# Mutating a nanobody against an Actinomycetota cyclase

The target is a cyclase from Actinomycetota, possibly a single domain of the protein.

Target sequence: MTTLRIEHPTPDYDAWKQVFDADPLGREQSGVRGYRILRSVGDPTLVMIDLDFDSAGEAESFLTRLRVLWQSNPLLTGNPKARVVETAESKDY

Starting nanobody, numbered sequentially along the chain: QVQLQESGGGLVQAGGSLRLSCTVSGRNITIHASGWFRQAAGKGREFVAAMNWDVDISYHTDSVKGRFTISKDSAKNTMYLQMNSLKPEDTAVYYCAHRYRDPNNGNGQATVNWGQGTQVTVSS

Structure prediction before any mutation:
């Protein structure tokens, strides 16, 4: 499982979420198997998004398209940070 | 100073059309991204459409797809929302938002400004 991990400032979460839900790139059609939206407990303006893919190639291809789309998002005041990562270990307790 | 002026709202019958405008004024500004949002009475603000000013990319929420078109006139620093086949469910206050870079901003971070809103009322 490959994950595209994104974080950026989001001062107006509800408005940002509306743009995210519009799904302009077609997440499922682009190979996203699922996603998680995480919010920092200590910083209410910070949002993190994990997008899961079957391969690093799909994740990198989607990231390239996302970087263009982020230039069109009127609610992003900072540059998103993004990394393509693989799960090295996972354990439920 | 950056100022936003919205116009084009009003009362229209179902099936009709309206064109909203949002003009940005100020010296030495560069607009990068813009969007329209709406808020019906008693509801939260809803995304309608957004676009990029540097490349030809736009997108909109599913409920307005095929009926609303966002566009721009870069010479006038004006964004438009063409609203066709209007339904009573489109009744709301419509807000524009612009993301721009002010060269006098010392850290180079983008700024987002909101308009005051324009009422659109669609009667059945």
């Amino acid at each position: 499982m490959t994950t595209l991990r994104i974080e950026h400032p989001t001062p107006d979460y509800d408005a940002w979420k509306q743009v995210f839900d519009a799904d302009p790139l077609g997440r499922e059609q682009s190979g996203v198997r699922g996603y998680r939206i995480l919010r920092s407990v200590g910083d209410p303006t910070l949002v993190m998004i994990d997008l899961d893919f079957d391969s690093a190639g799909e994740a990198e291809s989607f990231l390239t398209r996302l970087r263009v789309l982020w230039q069109s998002n009127p609610l992003l005041t900072g540059n998103p940070k993004a990394r393509v990562v693989e799960t090295a270990e996972s354990k439920d307790y | 100073q950056v100022q936003l002026q919205e116009s084009g709202g009003g009362l229209v019958q179902a099936g009709g059309s309206l064109r909203l405008s949002c003009t940005v004024s100020g010296r030495n500004i560069t607009i990068h991204a813009s969007g329209w949002f709406r808020q019906a009475a008693g509801k939260g603000r809803e995304f309608v459409a957004a676009m990029n000013w540097d490349v030809d990319i736009s997108y909109h929420t599913d409920s307005v797809k095929g009926r609303f078109t966002i566009s721009k006139d870069s010479a006038k620093n004006t964004m438009y929302l063409q609203m066709n086949s209007l339904k009573p469910e489109d009744t709301a206050v419509y807000y524009c938002a612009h993301r721009y870079r002010d060269p006098n901003n010392g850290n180079g971070q983008a700024t987002v400004n909101w308009g005051q809103g324009t009422q659109v009322t669609v009667s059945s």

All structures and binding outcomes here are predictions from modeled interfaces, not measurements.

## 1. Y59A

The first variant replaced Y59, in the nanobody's CDR2, with alanine. The tyrosine lay against target residues V19, P24, L69 and S72.

Predicted affinity decreased, and the starting design remained the parent sequence. The model could not place the variant reliably. A methyl group probably covered too little of this largely nonpolar patch.

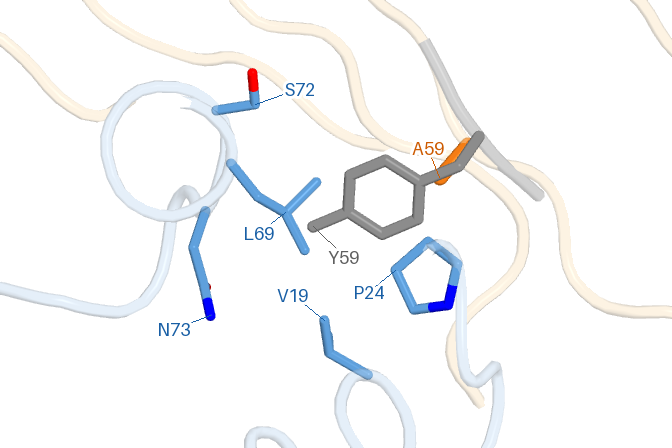
Y59A laid onto the parent's pose near target V19, P24, L69 and S72, with the old side chain gray, the new one orange and target residues blue. Dashes in these pictures mark polar contacts in a single prediction; the text goes by what most predictions agree on, which may be fewer bonds.

## 2. R99K

R99, in CDR3, was mutated to lysine. The arginine hydrogen-bonded to the target backbone at Q71, N73 and L76, and rested against target P74.

Predicted affinity was essentially unchanged, so R99 stayed. Lysine kept the interactions with N73, P74 and L76, and bonded to the backbone of W70 instead of Q71. Nanobody V112 gained contact with target T77, while nanobody N52 lost its hydrogen bond and packing with Q71. Either long, positive side chain seemed able to serve this cluster of backbone carbonyls.

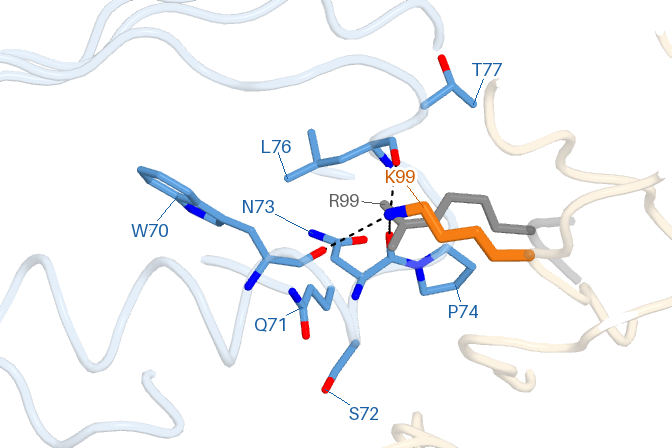
R99K beside target W70, Q71, N73, P74 and L76.

## 3. G35R

This mutation put arginine at CDR1 position 35, where glycine had only grazed target P74.

By the model, the variant was less likely to bind, and it was dropped. No dependable binding geometry emerged. Glycine has no side chain, and the space facing P74 may have been too tight for a long, charged one.

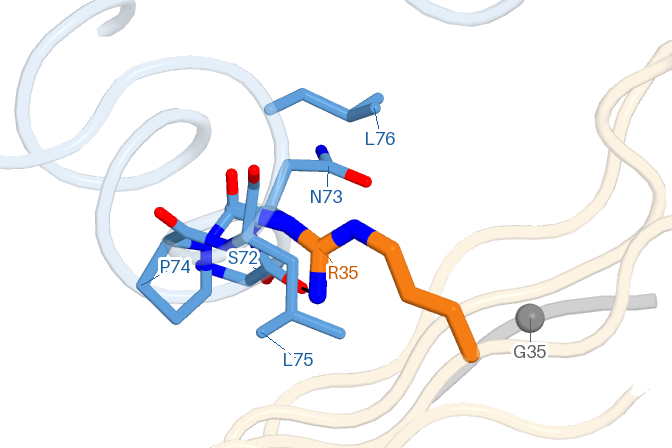
G35R near target P74 and L75.

## 4. Y59L

Leucine was tried in place of Y59, the CDR2 residue covering target V19, P24, L69 and S72.

The variant was expected to be a weaker binder, and tyrosine was retained. Its position on the target was uncertain. Leucine is hydrophobic, so the result suggested that nonpolar character alone was not enough and that shape also mattered.

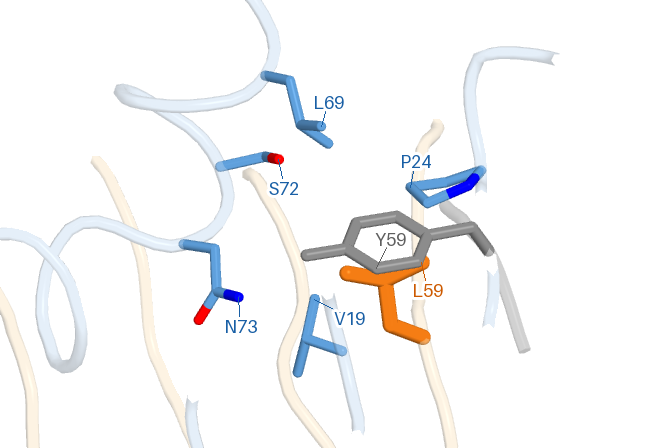
Y59L with target V19, P24, L69 and S72.

## 5. I57T

CDR2 residue I57, which leaned on target V68, became threonine, a smaller and more polar side chain with similar branching.

Predicted affinity increased, and I57T entered the parent sequence. The backbone of T57 now hydrogen-bonded to target S72. The backbone of nanobody N52 also bonded to S72, while N52 gave up its bond to the backbone of target Q71. Because the new bonds came from the main chain, the smaller residue may have helped by letting CDR2 settle against the end of the target helix.

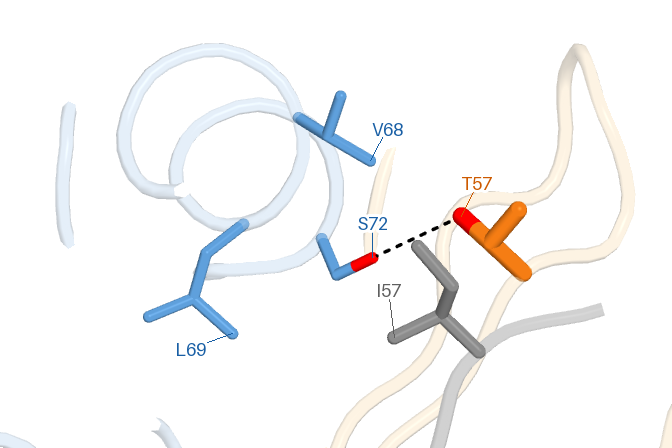
I57T next to target V68, L69 and S72.

## 6. A97M

Methionine replaced A97, a CDR3 residue that made only glancing contact with target P74.

Predicted affinity fell sharply and the mutation was discarded. The model found no convincing arrangement of the complex. As at nanobody position 35, a longer side chain probably crowded the space occupied by the target's P74 loop.

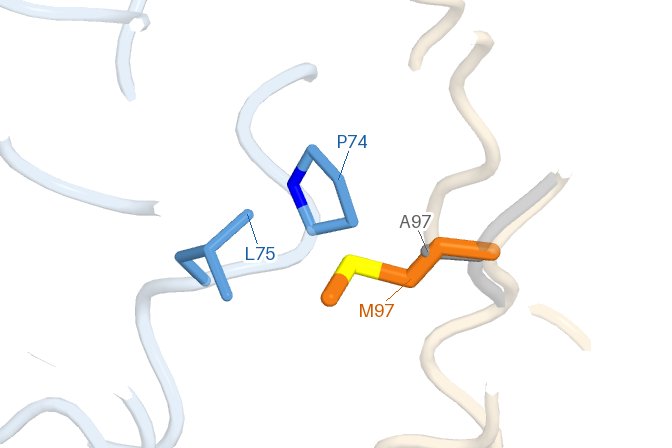
A97M laid onto the parent's pose, near target P74 and L75.

## 7. Y59I

With T57 now in place, nanobody Y59 was changed to isoleucine. The tyrosine still spanned target V19, P24, L69 and S72.

The variant was about as likely to bind as its parent, by the model, and Y59 was kept. Isoleucine touched P24 and L69 but no longer reached V19 or S72. Covering that part of the patch with a suitably shaped nonpolar group was apparently sufficient. The contrast with leucine could reflect isoleucine's branching close to the backbone, but the two were tested in different parents.

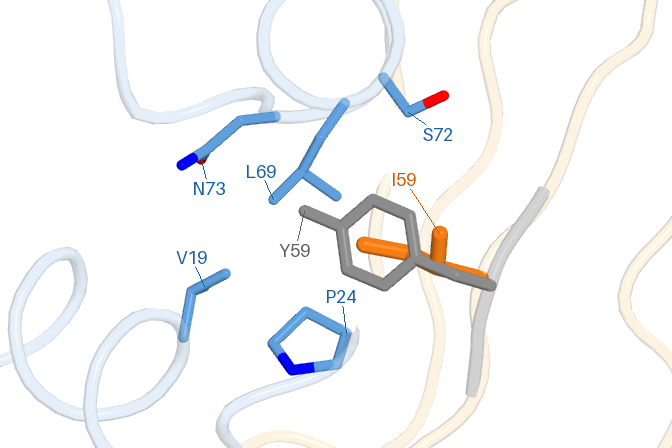
Y59I facing target V19, P24, L69 and S72.

## 8. A33P

In CDR1, A33 was mutated to proline. The alanine's methyl group sat against target S72 and P74.

A weaker binder was predicted, leaving the parent sequence as it was. The nanobody moved on the target, and P33 made no consistent contact. Nanobody S34 picked up packing and a hydrogen bond to the backbone at target S72, and nanobody F37 met P74 but left A15. Nanobody N52 lost its packing with Q71 and its backbone bond to S72. Proline's rigid ring may have disturbed a close fit that alanine allowed.

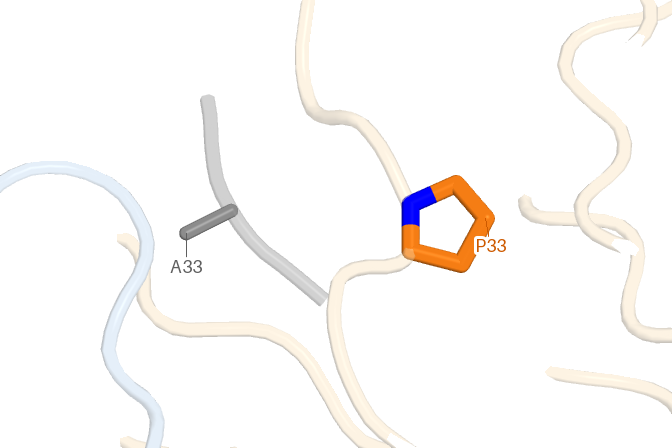
A33P with the earlier binder laid onto the new pose, and no target residue near enough to draw.

## 9. Y59N

Asparagine was substituted for Y59, placing a polar amide where the CDR2 ring met target V19, P24, L69 and S72.

Predicted affinity declined, and the variant was set aside. N59 touched P24 and L69 and hydrogen-bonded to S72. Nanobody N52 traded its backbone bond to S72 for its earlier bond to the backbone of target Q71. Isoleucine had reached the same nonpolar residues without penalty, so an amide was probably a poorer partner for them, even with an added hydrogen bond.

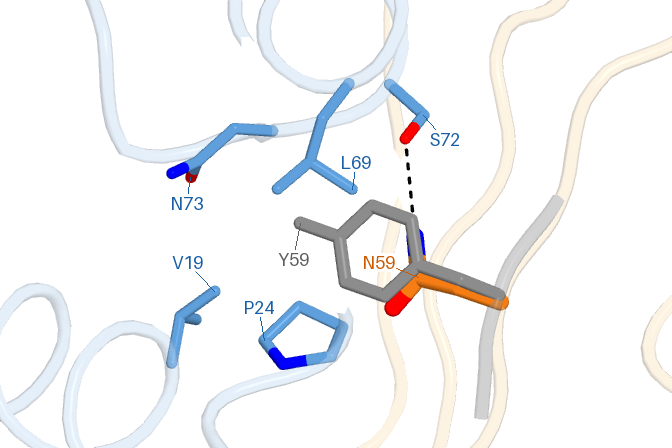
Y59N among target V19, P24, L69 and S72.

## 10. S34N

CDR1 residue S34, which brushed target S72 and P74, was changed to asparagine.

The model made this variant much less likely to bind, and serine stayed. No trustworthy pose was available to explain the loss. Both residues are polar, so asparagine's extra bulk is a plausible cause, whether it crowded the target or disturbed the nanobody's own packing.

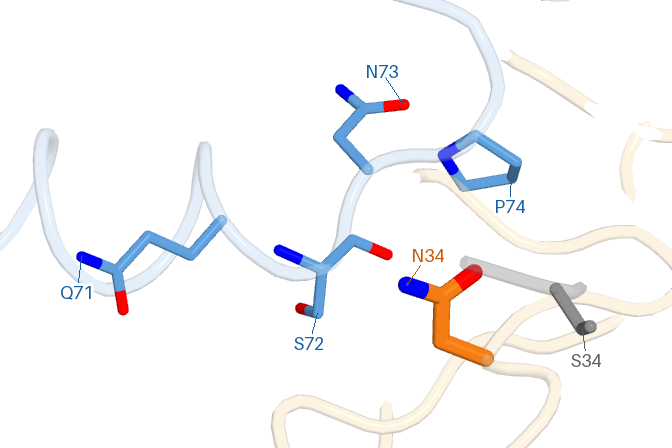
S34N near target S72, N73 and P74.

## 11. A33S

Serine replaced nanobody A33, adding a hydroxyl to the methyl group that touched target S72 and P74.

Predicted affinity went down, so alanine was retained. The binding geometry was again unresolved. Taken with A33P, this suggested a snug site suited to a small nonpolar residue with an unconstrained backbone.

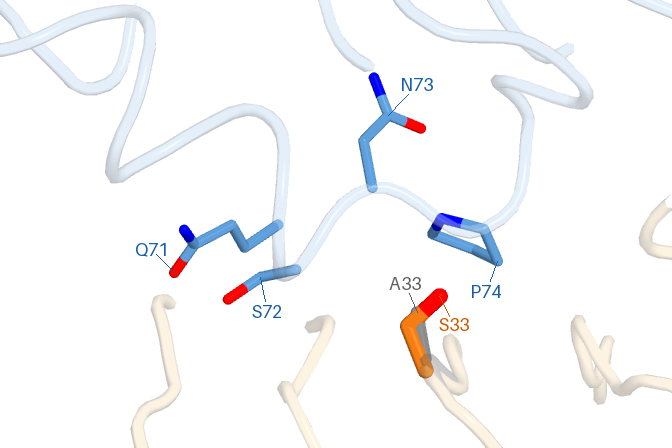
A33S beside target S72, N73 and P74.

## 12. H32K

H32, a CDR1 residue only marginally in contact with target Q71, was mutated to lysine.

This variant was expected to be a stronger binder and became the parent sequence, now carrying I57T and H32K. Lysine also just skimmed Q71, so the contacts did not explain the gain.

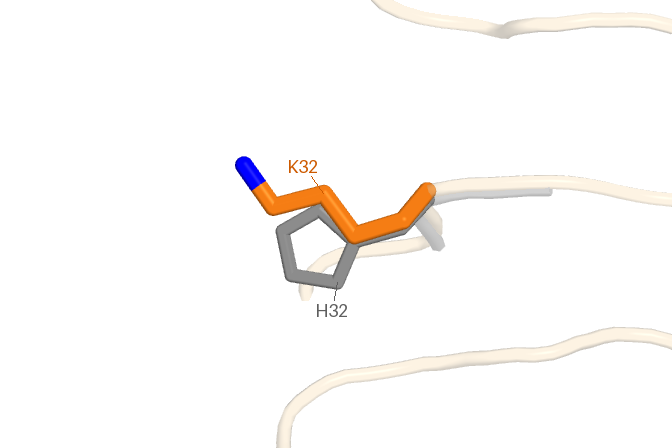
H32K, with no target residue close enough to be shown.

## 13. A110N

In CDR3, asparagine took the place of A110, which rested against T77 in a target loop.

Predicted affinity rose, and A110N joined I57T and H32K in the parent sequence. N110 formed a backbone-to-backbone hydrogen bond with T77. Since the side-chain amide was not the bonding group, asparagine may have favored a local CDR3 conformation that aligned the two main chains.

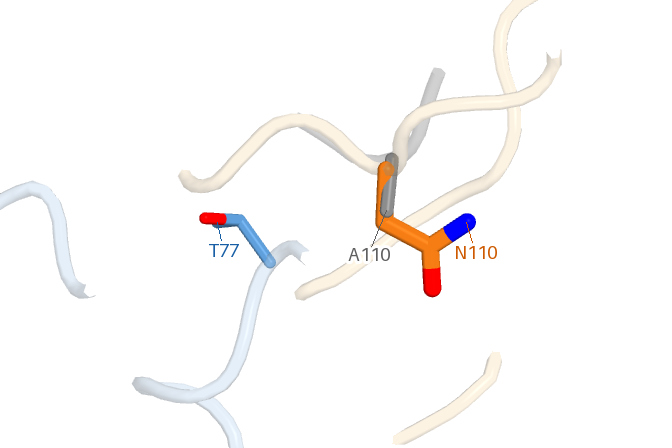
A110N alongside target T77.

## 14. Q109I

The neighboring CDR3 residue, Q109, was changed to isoleucine. The glutamine lightly touched target T77 and G78.

A much weaker binder was predicted, and Q109 was kept. Isoleucine made no lasting contact with the target, and the backbone bond between nanobody N110 and target T77 disappeared. A branched, nonpolar residue may have bent this stretch of CDR3 out of alignment.

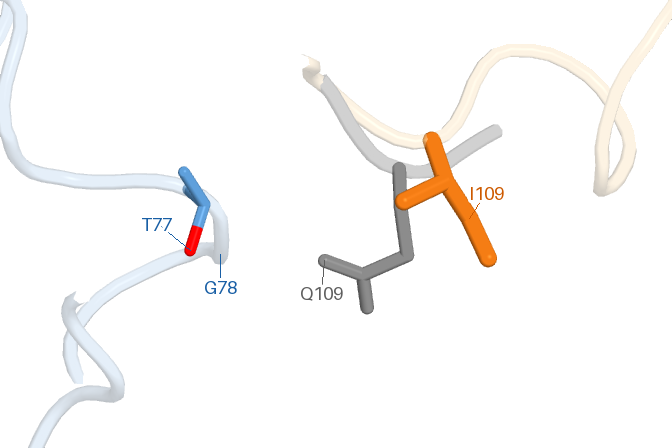
Q109I near target T77 and G78.

## 15. R101K

Lysine replaced R101, a CDR3 residue with no persistent contact with the target.

Predicted affinity held level, and the parent sequence was unchanged. Lysine did not engage the target either. Keeping the same charge at a position outside the interface probably altered little.

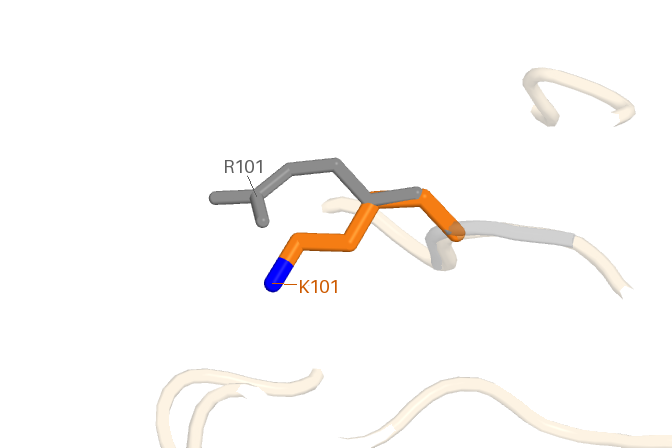
R101K, with no target residue within drawing range.

## 16. N107S

N107, also in CDR3 and without a regular partner on the target, was mutated to serine.

The variant was expected to bind about as well as its parent, so N107 remained. Serine likewise stayed clear of the target, consistent with a position that tolerated an exchange of small polar residues.

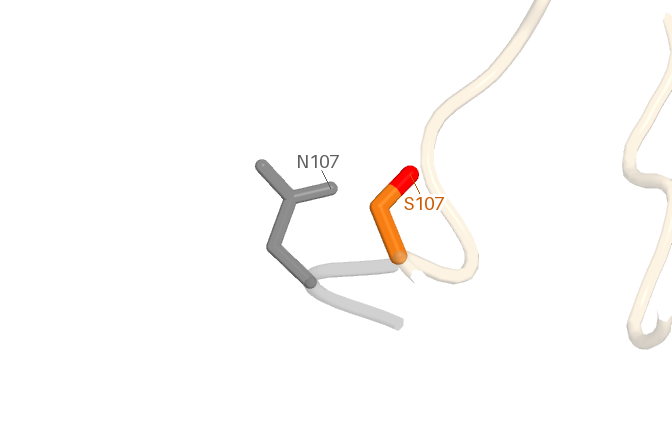
N107S, with no target residue near enough to appear.

## The final design and what the target favors

The best design carried H32K, I57T and A110N. Its predicted affinity was far higher than that of the starting nanobody, although the modeled interface was only moderately confident.

Final sequence: QVQLQESGGGLVQAGGSLRLSCTVSGRNITIKASGWFRQAAGKGREFVAAMNWDVDTSYHTDSVKGRFTISKDSAKNTMYLQMNSLKPEDTAVYYCAHRYRDPNNGNGQNTVNWGQGTQVTVSS

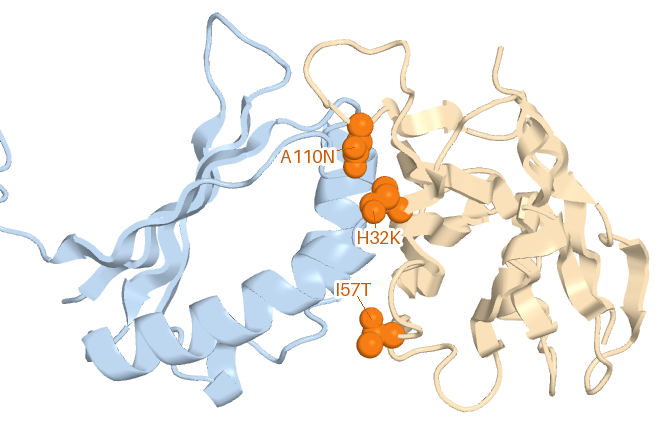
The final complex, with the target pale blue, the nanobody pale orange and the side chains that differ from the start as orange spheres.

The predictions favored nonpolar cover for the target's helical surface. Nanobody Y59 lay across V19, P24, L69 and S72, and isoleucine was the only replacement tried that matched it. In the framework, F37 met target A15, V19 and L75, F47 met Q18, V19 and A22, and W114 met A15, while R45 formed a salt bridge with target D12. CDR3 residue V112 touched target P11. These supporting positions were never mutated, so their importance is inferred from structure alone.

Along target residues Q71 to T77, the model favored hydrogen bonds, many involving backbone. That meant arginine or lysine at nanobody position 99, N52 against Q71 and S72, and N110 paired with T77, with Q109 preserved beside it. Threonine was preferred at position 57, although its own bond to S72 was not evident in the final model. Lysine was preferred at 32 for no clear structural reason, and conservative changes at 101 and 107 made little difference.

Near target S72 and P74, the predictions favored keeping nanobody A33, S34, G35 and A97 small, since every replacement tried there lowered predicted affinity. They argued against added bulk at those positions, proline or serine at 33, alanine, leucine or asparagine at 59, and isoleucine at 109. A residue that hardly touched the target was not necessarily free to change.